Mutating an antibody Fv against a Nitrosomonas PEGA domain-containing protein

The target was a PEGA domain-containing protein from Nitrosomonas, possibly a single domain of it. The modelled site comprised its N-terminus and nearby strands and loops.

Target sequence: MALEFIVVQYPEKREVFIDGQLCGLTDATLYIQTGTHRFHLGEPKNYHPSEIVQTIWNTNPLEPAVIVFEKEVST

Starting Fv: VH: QVQLQQSGPRLVRPSQTLSLTCAISGDSVSSDLISWNWIRQSPSRGLEWLGDTLYYERWFNDYAVSVKSRITVNPDTSRNQFTLQLNSVTPEDTALYYCARDENDEGFDYWGQGTLVTVSS VL: QSALTQPASVSGSPGQSITISCTGTSSDIGLGDIVSWYQQHPDKAPKVLLYYVTKRPSGVSSRFSGSKSGNTASLTISGLQAEDQADYHCSSTTDSGYLVFGGGTKLTVL

Folding the sequences together gives this model.
């Protein structure tokens, strides 16, 4: 099985949780195993979507998979 | 050219530990992002992936669910080899065991010669 | 019992084309594109023919081609030759990240 590379994008530096475990920070290249993973930025839940479930495969350090969270807009 | 040479005992008694070694030439066990795998083959189960070891900044392992509680795959950089250790074997572990190389899930491009392991009293 | 289902045997005559199917669940094969095919002659280790469904490693004949639709991947061998007589195995990296194999298909060239 392969090691995969991801970058979680968010407008600010923030903790990234993968499968319930703290794995690093936004905008850094992170490592995970091939397969389906659950991503979120933890508390407070002031971002959208609240989590992303995505299968990650066929990545390398130069072409990571990109997971995008956005700040939740207040009205 | 990459070559994989297997060694280890061919007869193991039930409840004992099966240990096999795969020596690598033409590549390094610690080459970045190369996974070093154990696969077995039997008439009743066909081909079965067991687990691997892979280096990138640190060592990673992955194991098949069916053997995860009993398996260890260890690299040995000083001897340029990797090992399979399968604990608490039963006759159902009788199979032809292969080591194999994979890069980026592009399939197993180099295989060892195979070791037929019999688990019997 | 194999997670991926292949026909137990297939036969063809020299010069013909044959197709071997490999079917599983969406989680085992349908959602991903990490499907490989292996040729295995008697008493030899498998040899990779295709990876990522359609890609051929260097040195593999263009007579071997692959496709996937839904939960079924297919290996097609065109211009069948006597040396193509072998066992053929499919594999997939599942959406859980571990690898599964098909039960194998014995190809006979008549």
């Amino acid at each position: 099985m392969a090691l995969e590379f991801i970058v979680v994008q968010y407008p600010e530096k923030r903790e990234v949780f993968i499968d319930g475990q703290l794995c690093g920070l936004t905008d850094a290249t992170l490592y995970i195993q091939t397969g389906t993973h659950r991503f979120h930025l933890g508390e407070p839940k002031n971002y959208h979507p609240s989590e992303i479930v995505q299968t990650i495969w066929n990545t390398n350090p130069l072409e990571p998979a990109v997971i995008v969270f956005e700040k939740e807009v207040s009205t | 050219q990459v070559q994989l040479q297997q060694s280890g005992p061919r007869l193991v008694r039930p409840s004992q530990t099966l240990s096999l070694t795969c020596a690598i030439s033409g590549d390094s066990v610690s080459s970045d992002l190369i996974s070093w795998n154990w696969i077995r083959q039997s008439p009743s189960r066909g081909l079965e992936w067991l687990g691997d070891t892979l280096y990138y900044e640190r060592w990673f392992n992955d194991y098949a669910v069916s053997v995860k509680s009993r398996i260890t795959v260890n690299p040995d950089t000083s001897r340029n080899q990797f090992t399979l250790q399968l604990n608490s074997v039963t006759p159902e572990d009788t199979a032809l065991y292969y080591c194999a190389r994979d890069e980026n899930d592009e399939g197993f491009d180099y295989w060892g010669q195979g070791t037929l392991v019999t688990v019997s009293s | 019992q194999s997670a991926l289902t292949q026909p137990a045997s297939v036969s063809g005559s020299p010069g013909q084309s044959i197709t071997i199917s490999c079917t599983g669940t969406s989680s085992d094969i349908g959602l991903g594109d990490i499907v490989s095919w292996y040729q295995q002659h008697p008493d030899k280790a498998p040899k990779v023919l295709l990876y990522y469904v359609t890609k051929r490693p260097s040195g593999v004949s263009s007579r071997f081609s692959g496709s996937k639709s839904g939960n079924t991947a297919s290996l097609t061998i065109s211009g069948l030759q006597a040396e193509d007589q072998a066992d053929y195995h499919c594999s997939s990296t599942t959406d859980s990240g571990y690898l599964v194999f098909g039960g194998g298909t014995k190809l006979t060239v008549l």

All structures and outcomes came from computation, and none from experiment. HC and LC denote the binder's heavy and light chains, each numbered sequentially. Each variant was made from, and compared with, the best design so far, called the working design.

The first variant was LC G32M, in CDR-L1. The starting Fv could not be placed reliably on the target, so the glycine's contacts were unknown. Predicted affinity improved greatly. The methionine packed against target T34, G35, T55 and W57, probably supplying a nonpolar anchor that glycine could not. This became the working design.

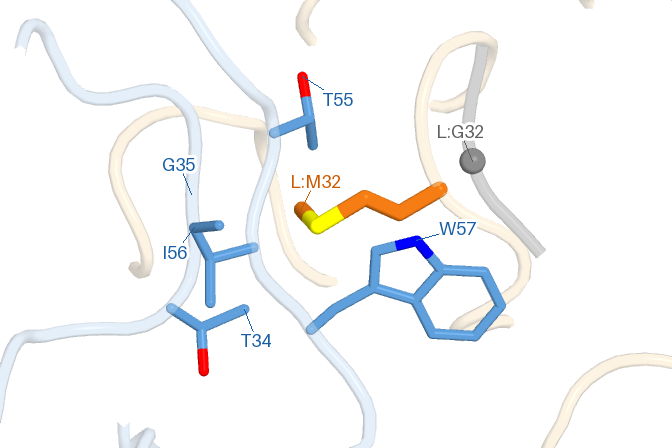
LC G32M beside target T34, G35, T55 and W57, with the old side chain gray, the new one orange and target residues blue. Throughout, dashed lines are the polar contacts of just the one model drawn; the text goes by what most predictions agree on, which may be fewer bonds.

LC D33K reversed the charge of the next residue, which rested against target W57. Engagement with the target likely faded. The lysine only grazed W57, and although LC Y52 and HC N104 gained contacts, LC M32 lost target T34, G35 and T55. Disturbing that anchor may explain the loss.

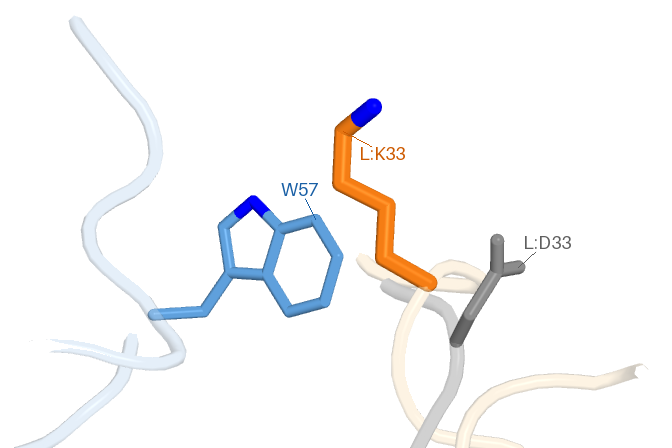
LC D33K beside target W57.

LC D33I+G97Y changed the same aspartate and a CDR-L3 glycine whose backbone hydrogen-bonded to that of target T34. This variant was predicted to be a far weaker binder. No reliable pose emerged. Tyrosine may have crowded the close backbone pairing, but neither mutation was tested alone.

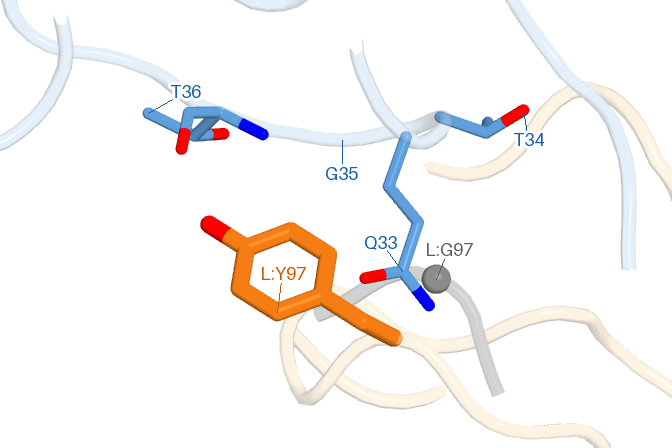
LC G97Y, overlaid on the working design's pose, near target Q33, T34, G35 and T36.

HC R58K + LC M32P replaced a CDR-H2 arginine that brushed target Y31, along with the anchoring methionine. The predictions pointed to a probable loss in affinity. The lysine made no lasting contact and the proline kept only target T55, though the HC gained contacts with target M1 and N58. Proline's short, rigid ring is a plausible cause, but the lysine may have contributed.

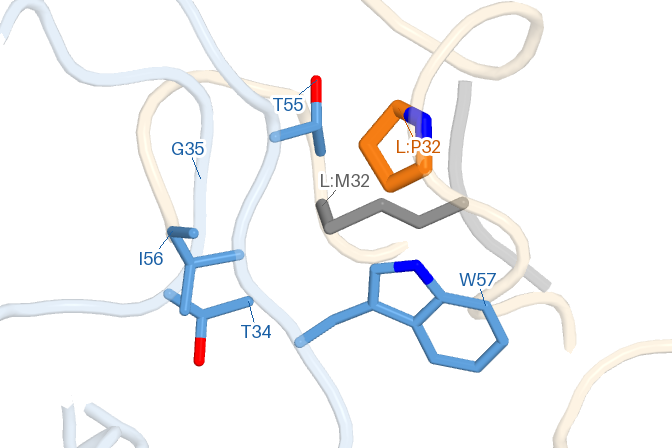
LC M32P beside target T34, G35, T55 and W57.

HC D52Y replaced a CDR-H2 aspartate that hydrogen-bonded to the backbone of target M1. Predicted affinity was essentially unaltered. The tyrosine lay against M1 and hydrogen-bonded to target Q33, while HC R58 settled against target Y31. The exchange seemed even, and the aspartate stayed.

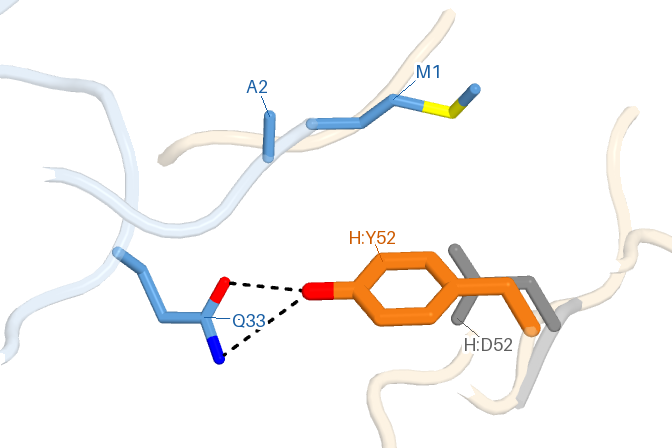
HC D52Y beside target M1, A2 and Q33.

HC Y56F removed the hydroxyl from a CDR-H2 ring nestled against target L3, F5 and Y31. Modelled engagement remained steady. Phenylalanine kept all three contacts, suggesting that the ring did the work. The tyrosine was retained.

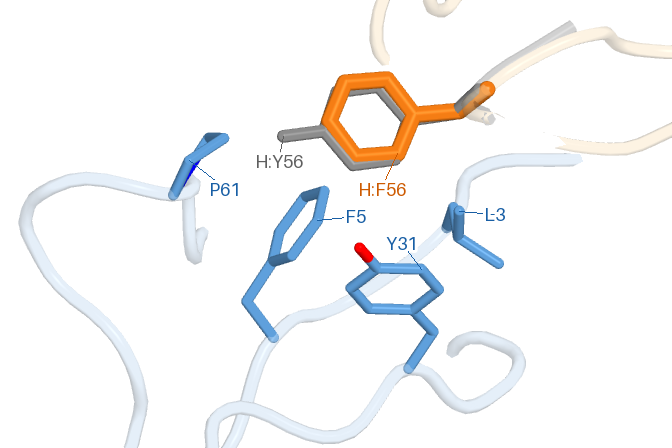
HC Y56F beside target L3, F5, Y31 and P61.

LC M32L+I34P changed the anchor and a CDR-L1 isoleucine that also leaned on target W57. The variant was computed to be a much weaker binder. It could not be docked with confidence. Proline might have distorted the loop and leucine might have fitted poorly, but their effects could not be separated here.

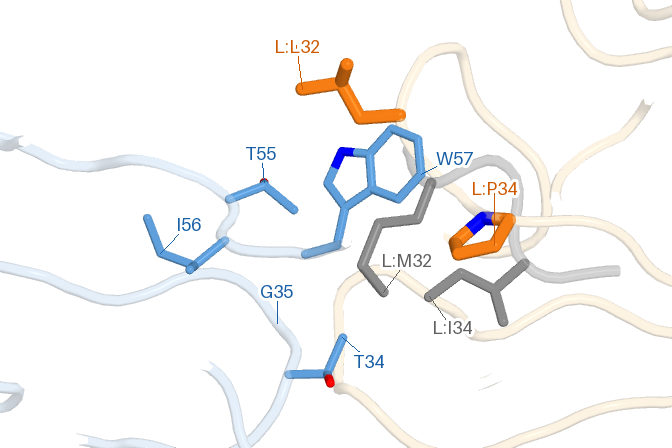
LC M32L+I34P beside target T34, G35, T55 and W57.

HC D102K+D105N replaced two CDR-H3 aspartates: the first skimmed target M1, and the second sat near the like-charged target E4. The prediction was a probable gain in affinity. The lysine still only skimmed M1, but the asparagine hydrogen-bonded to target E4 and T34. Elsewhere, HC D52 and F60 gained packing against M1 and the LC G97 backbone bonded to target Q33, while HC L33 lost target P61. Turning repulsion into hydrogen bonding is an appealing explanation, although neither mutation was isolated. Both entered the working design.

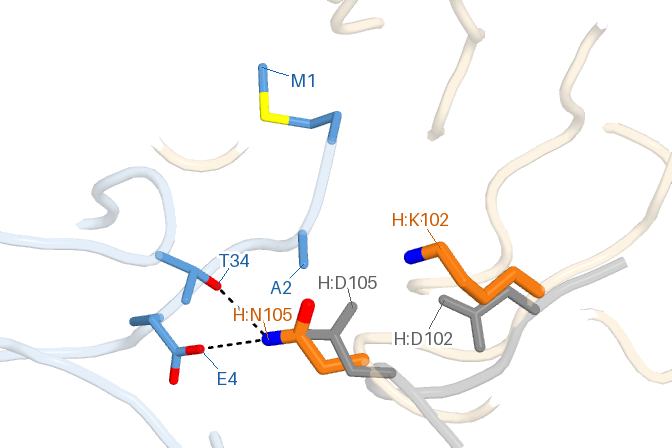
HC D102K+D105N near target M1, A2, E4 and T34.

HC E57Y replaced a CDR-H2 glutamate that both packed against and hydrogen-bonded to target Y31. Computed affinity was about the same. The tyrosine hardly reached Y31, so the glutamate's contacts were perhaps worth little. The mutation was not kept.

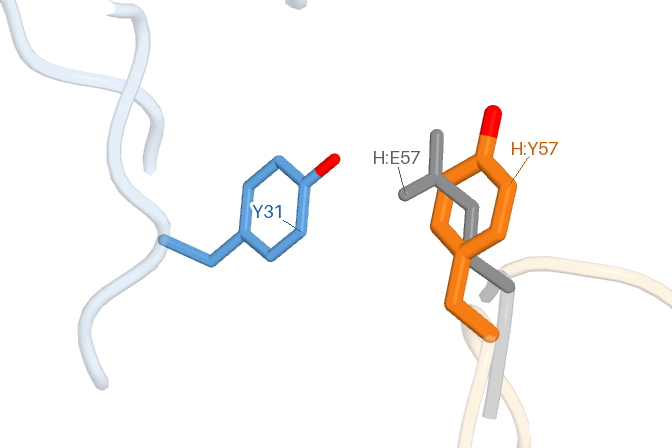
HC E57Y beside target Y31.

HC F60T shrank a CDR-H2 residue that covered target M1 and L3. Engagement likely held steady in the model. Threonine kept only M1, but HC R58 gained packing and a hydrogen bond with target Y31, possibly compensating. The phenylalanine stayed.

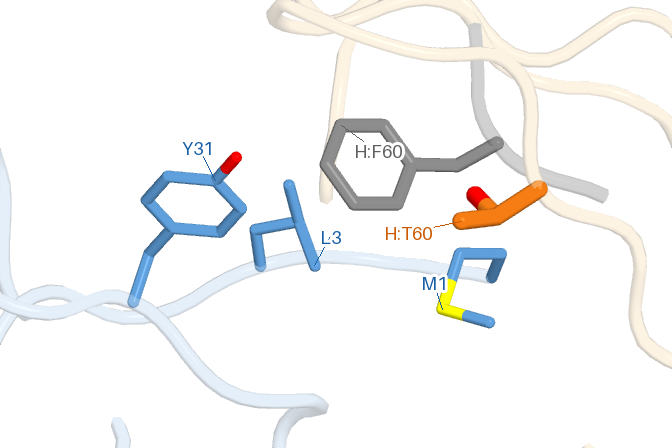
HC F60T near target M1, L3 and Y31.

HC N105L + LC L31W replaced the asparagine bonded to target E4 and T34, and a CDR-L1 leucine in faint contact with target T36, T55 and W57. The result was a far weaker predicted binder. The new leucine packed against target A2, T34 and W57, and the tryptophan against target T34, G35 and T55. Among other shifts, LC M32 lost T34 and G35. The added packing apparently could not repay lost hydrogen bonds and a displaced anchor.

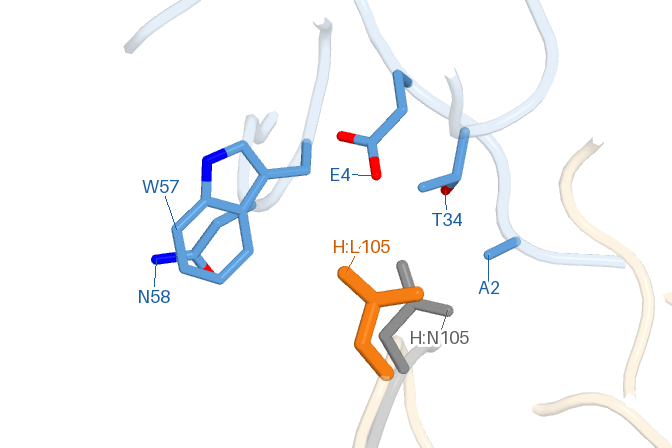
HC N105L near target A2, E4, T34 and W57.

HC D52R + LC L31F changed the same LC leucine and the aspartate holding target M1. The model indicated a probable large loss in affinity. It gave no dependable pose. A long, positive arginine may suit the target's N-terminus poorly, but the phenylalanine could share the blame.

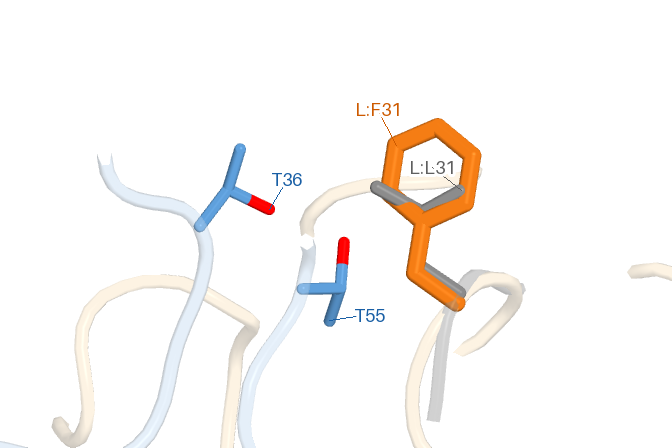
LC L31F, overlaid on the working design's pose, near target T36 and T55.

LC M32L, now alone, replaced the methionine spanning target T34, G35, T55 and W57. Predicted affinity was compromised. Leucine held only T55 and W57, suggesting that a branched side chain could not match methionine's flexible reach.

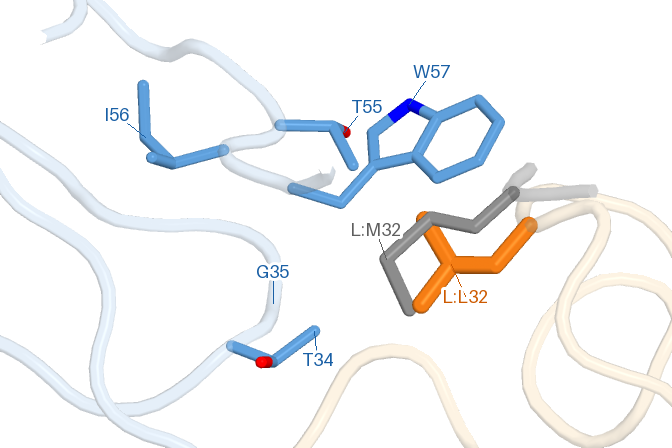
LC M32L beside target T34, G35, T55 and W57.

HC N61W + LC Y98S changed a CDR-H2 asparagine that grazed target M1 and a CDR-L3 tyrosine that grazed target Q33. Modelled engagement likely intensified. Both new residues remained just as peripheral, so the contacts did not explain the gain. The pair joined the working design.

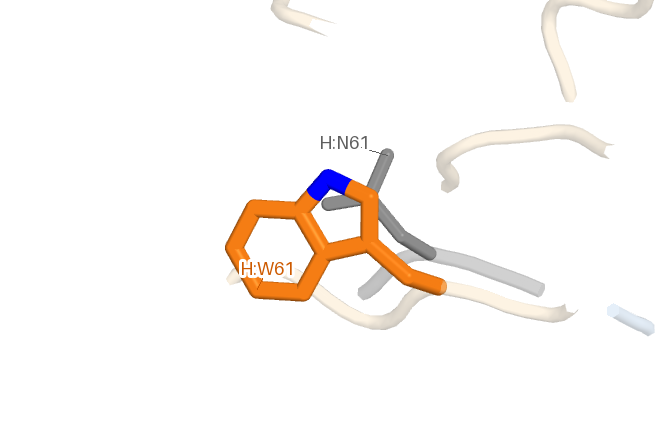
HC N61W, with no target residue close enough to be drawn.

HC N104F + LC L31F replaced the lightly engaged LC leucine and a CDR-H3 asparagine that lay against target A2 and hydrogen-bonded to the backbone of target L3. This variant was predicted to be a weaker binder. HC F104 merely brushed target A2 and T59, and LC F31 stayed marginal. HC N105 lost its packing against target T34, while HC L33 regained target P61. The missing backbone hydrogen bond may have mattered, though neither mutation was isolated.

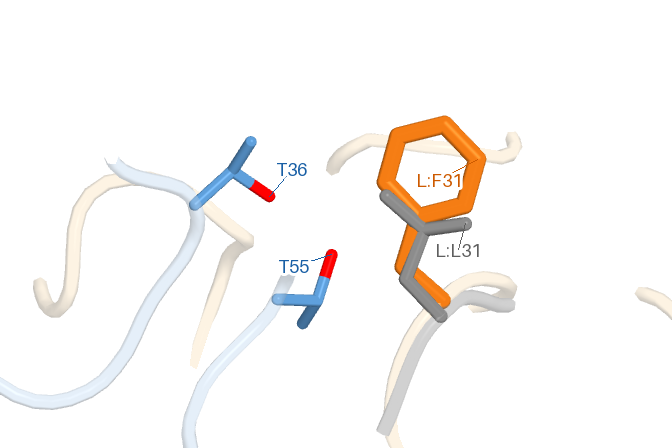
LC L31F near target T36 and T55.

LC L31S put a small polar residue in place of the leucine skirting target T36, T55 and W57. There was probably no real difference in predicted affinity. Serine faintly touched T55 and W57, suggesting that bulk was unnecessary here. The leucine stayed.

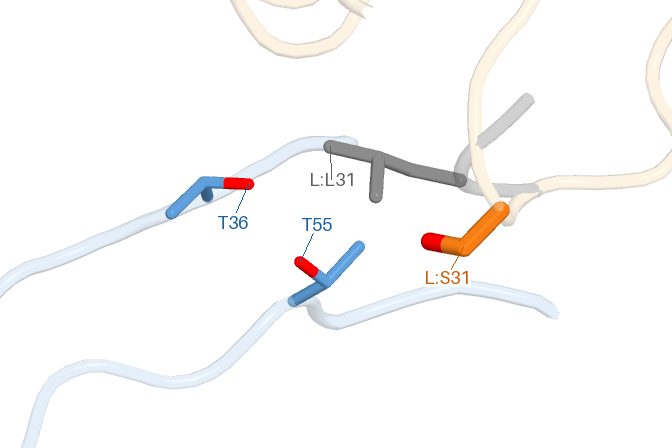
LC L31S near target T36 and T55.

The best design overall carried HC N61W+D102K+D105N and LC G32M+Y98S. It was predicted to bind far better than the start, with a confidently modelled interface.

Final Fv: VH: QVQLQQSGPRLVRPSQTLSLTCAISGDSVSSDLISWNWIRQSPSRGLEWLGDTLYYERWFWDYAVSVKSRITVNPDTSRNQFTLQLNSVTPEDTALYYCARKENNEGFDYWGQGTLVTVSS VL: QSALTQPASVSGSPGQSITISCTGTSSDIGLMDIVSWYQQHPDKAPKVLLYYVTKRPSGVSSRFSGSKSGNTASLTISGLQAEDQADYHCSSTTDSGSLVFGGGTKLTVL

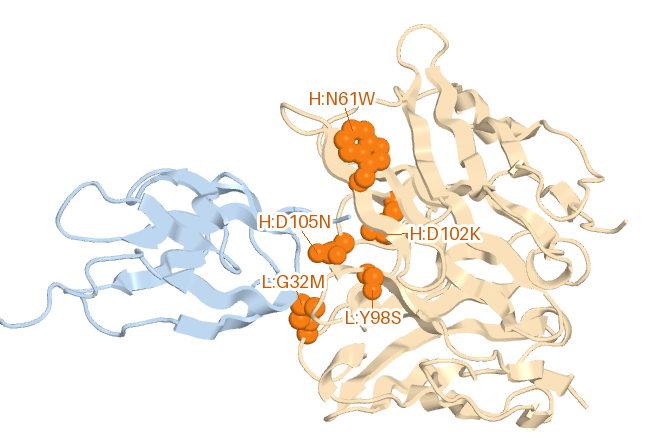
The final complex, with the target pale blue, the binder pale orange and side chains that differ from the start as orange spheres.

Against this target, the predictions favor a long, flexible, nonpolar side chain at LC 32, spanning target T34, G35, T55 and W57, with LC D33 and I34 also against W57. In CDR-L3, they retain backbone hydrogen bonds from LC D95 and G97 to target T36 and T34. In CDR-H3, they favor neutral hydrogen-bonding residues: HC N104 facing the target L3 backbone, and HC N105, introduced with K102, facing target E4 and T34. HC 56 can present either tyrosine or phenylalanine to target L3, F5 and Y31, while HC L33, L54 and D62 help cover the target's N-terminal stretch. HC W61 with LC S98 is favored for unclear reasons.

HC 52, 57 and 60 and LC 31 each tolerated a substitution without gain. The predictions argue against glycine or leucine at LC 32 and lysine at LC 33. Less certainly, because these were tested in pairs, they disfavor prolines in CDR-L1, aromatics at LC 31 or 97, arginine at HC 52, an acid beside target E4, and hydrophobic replacements for the CDR-H3 asparagines.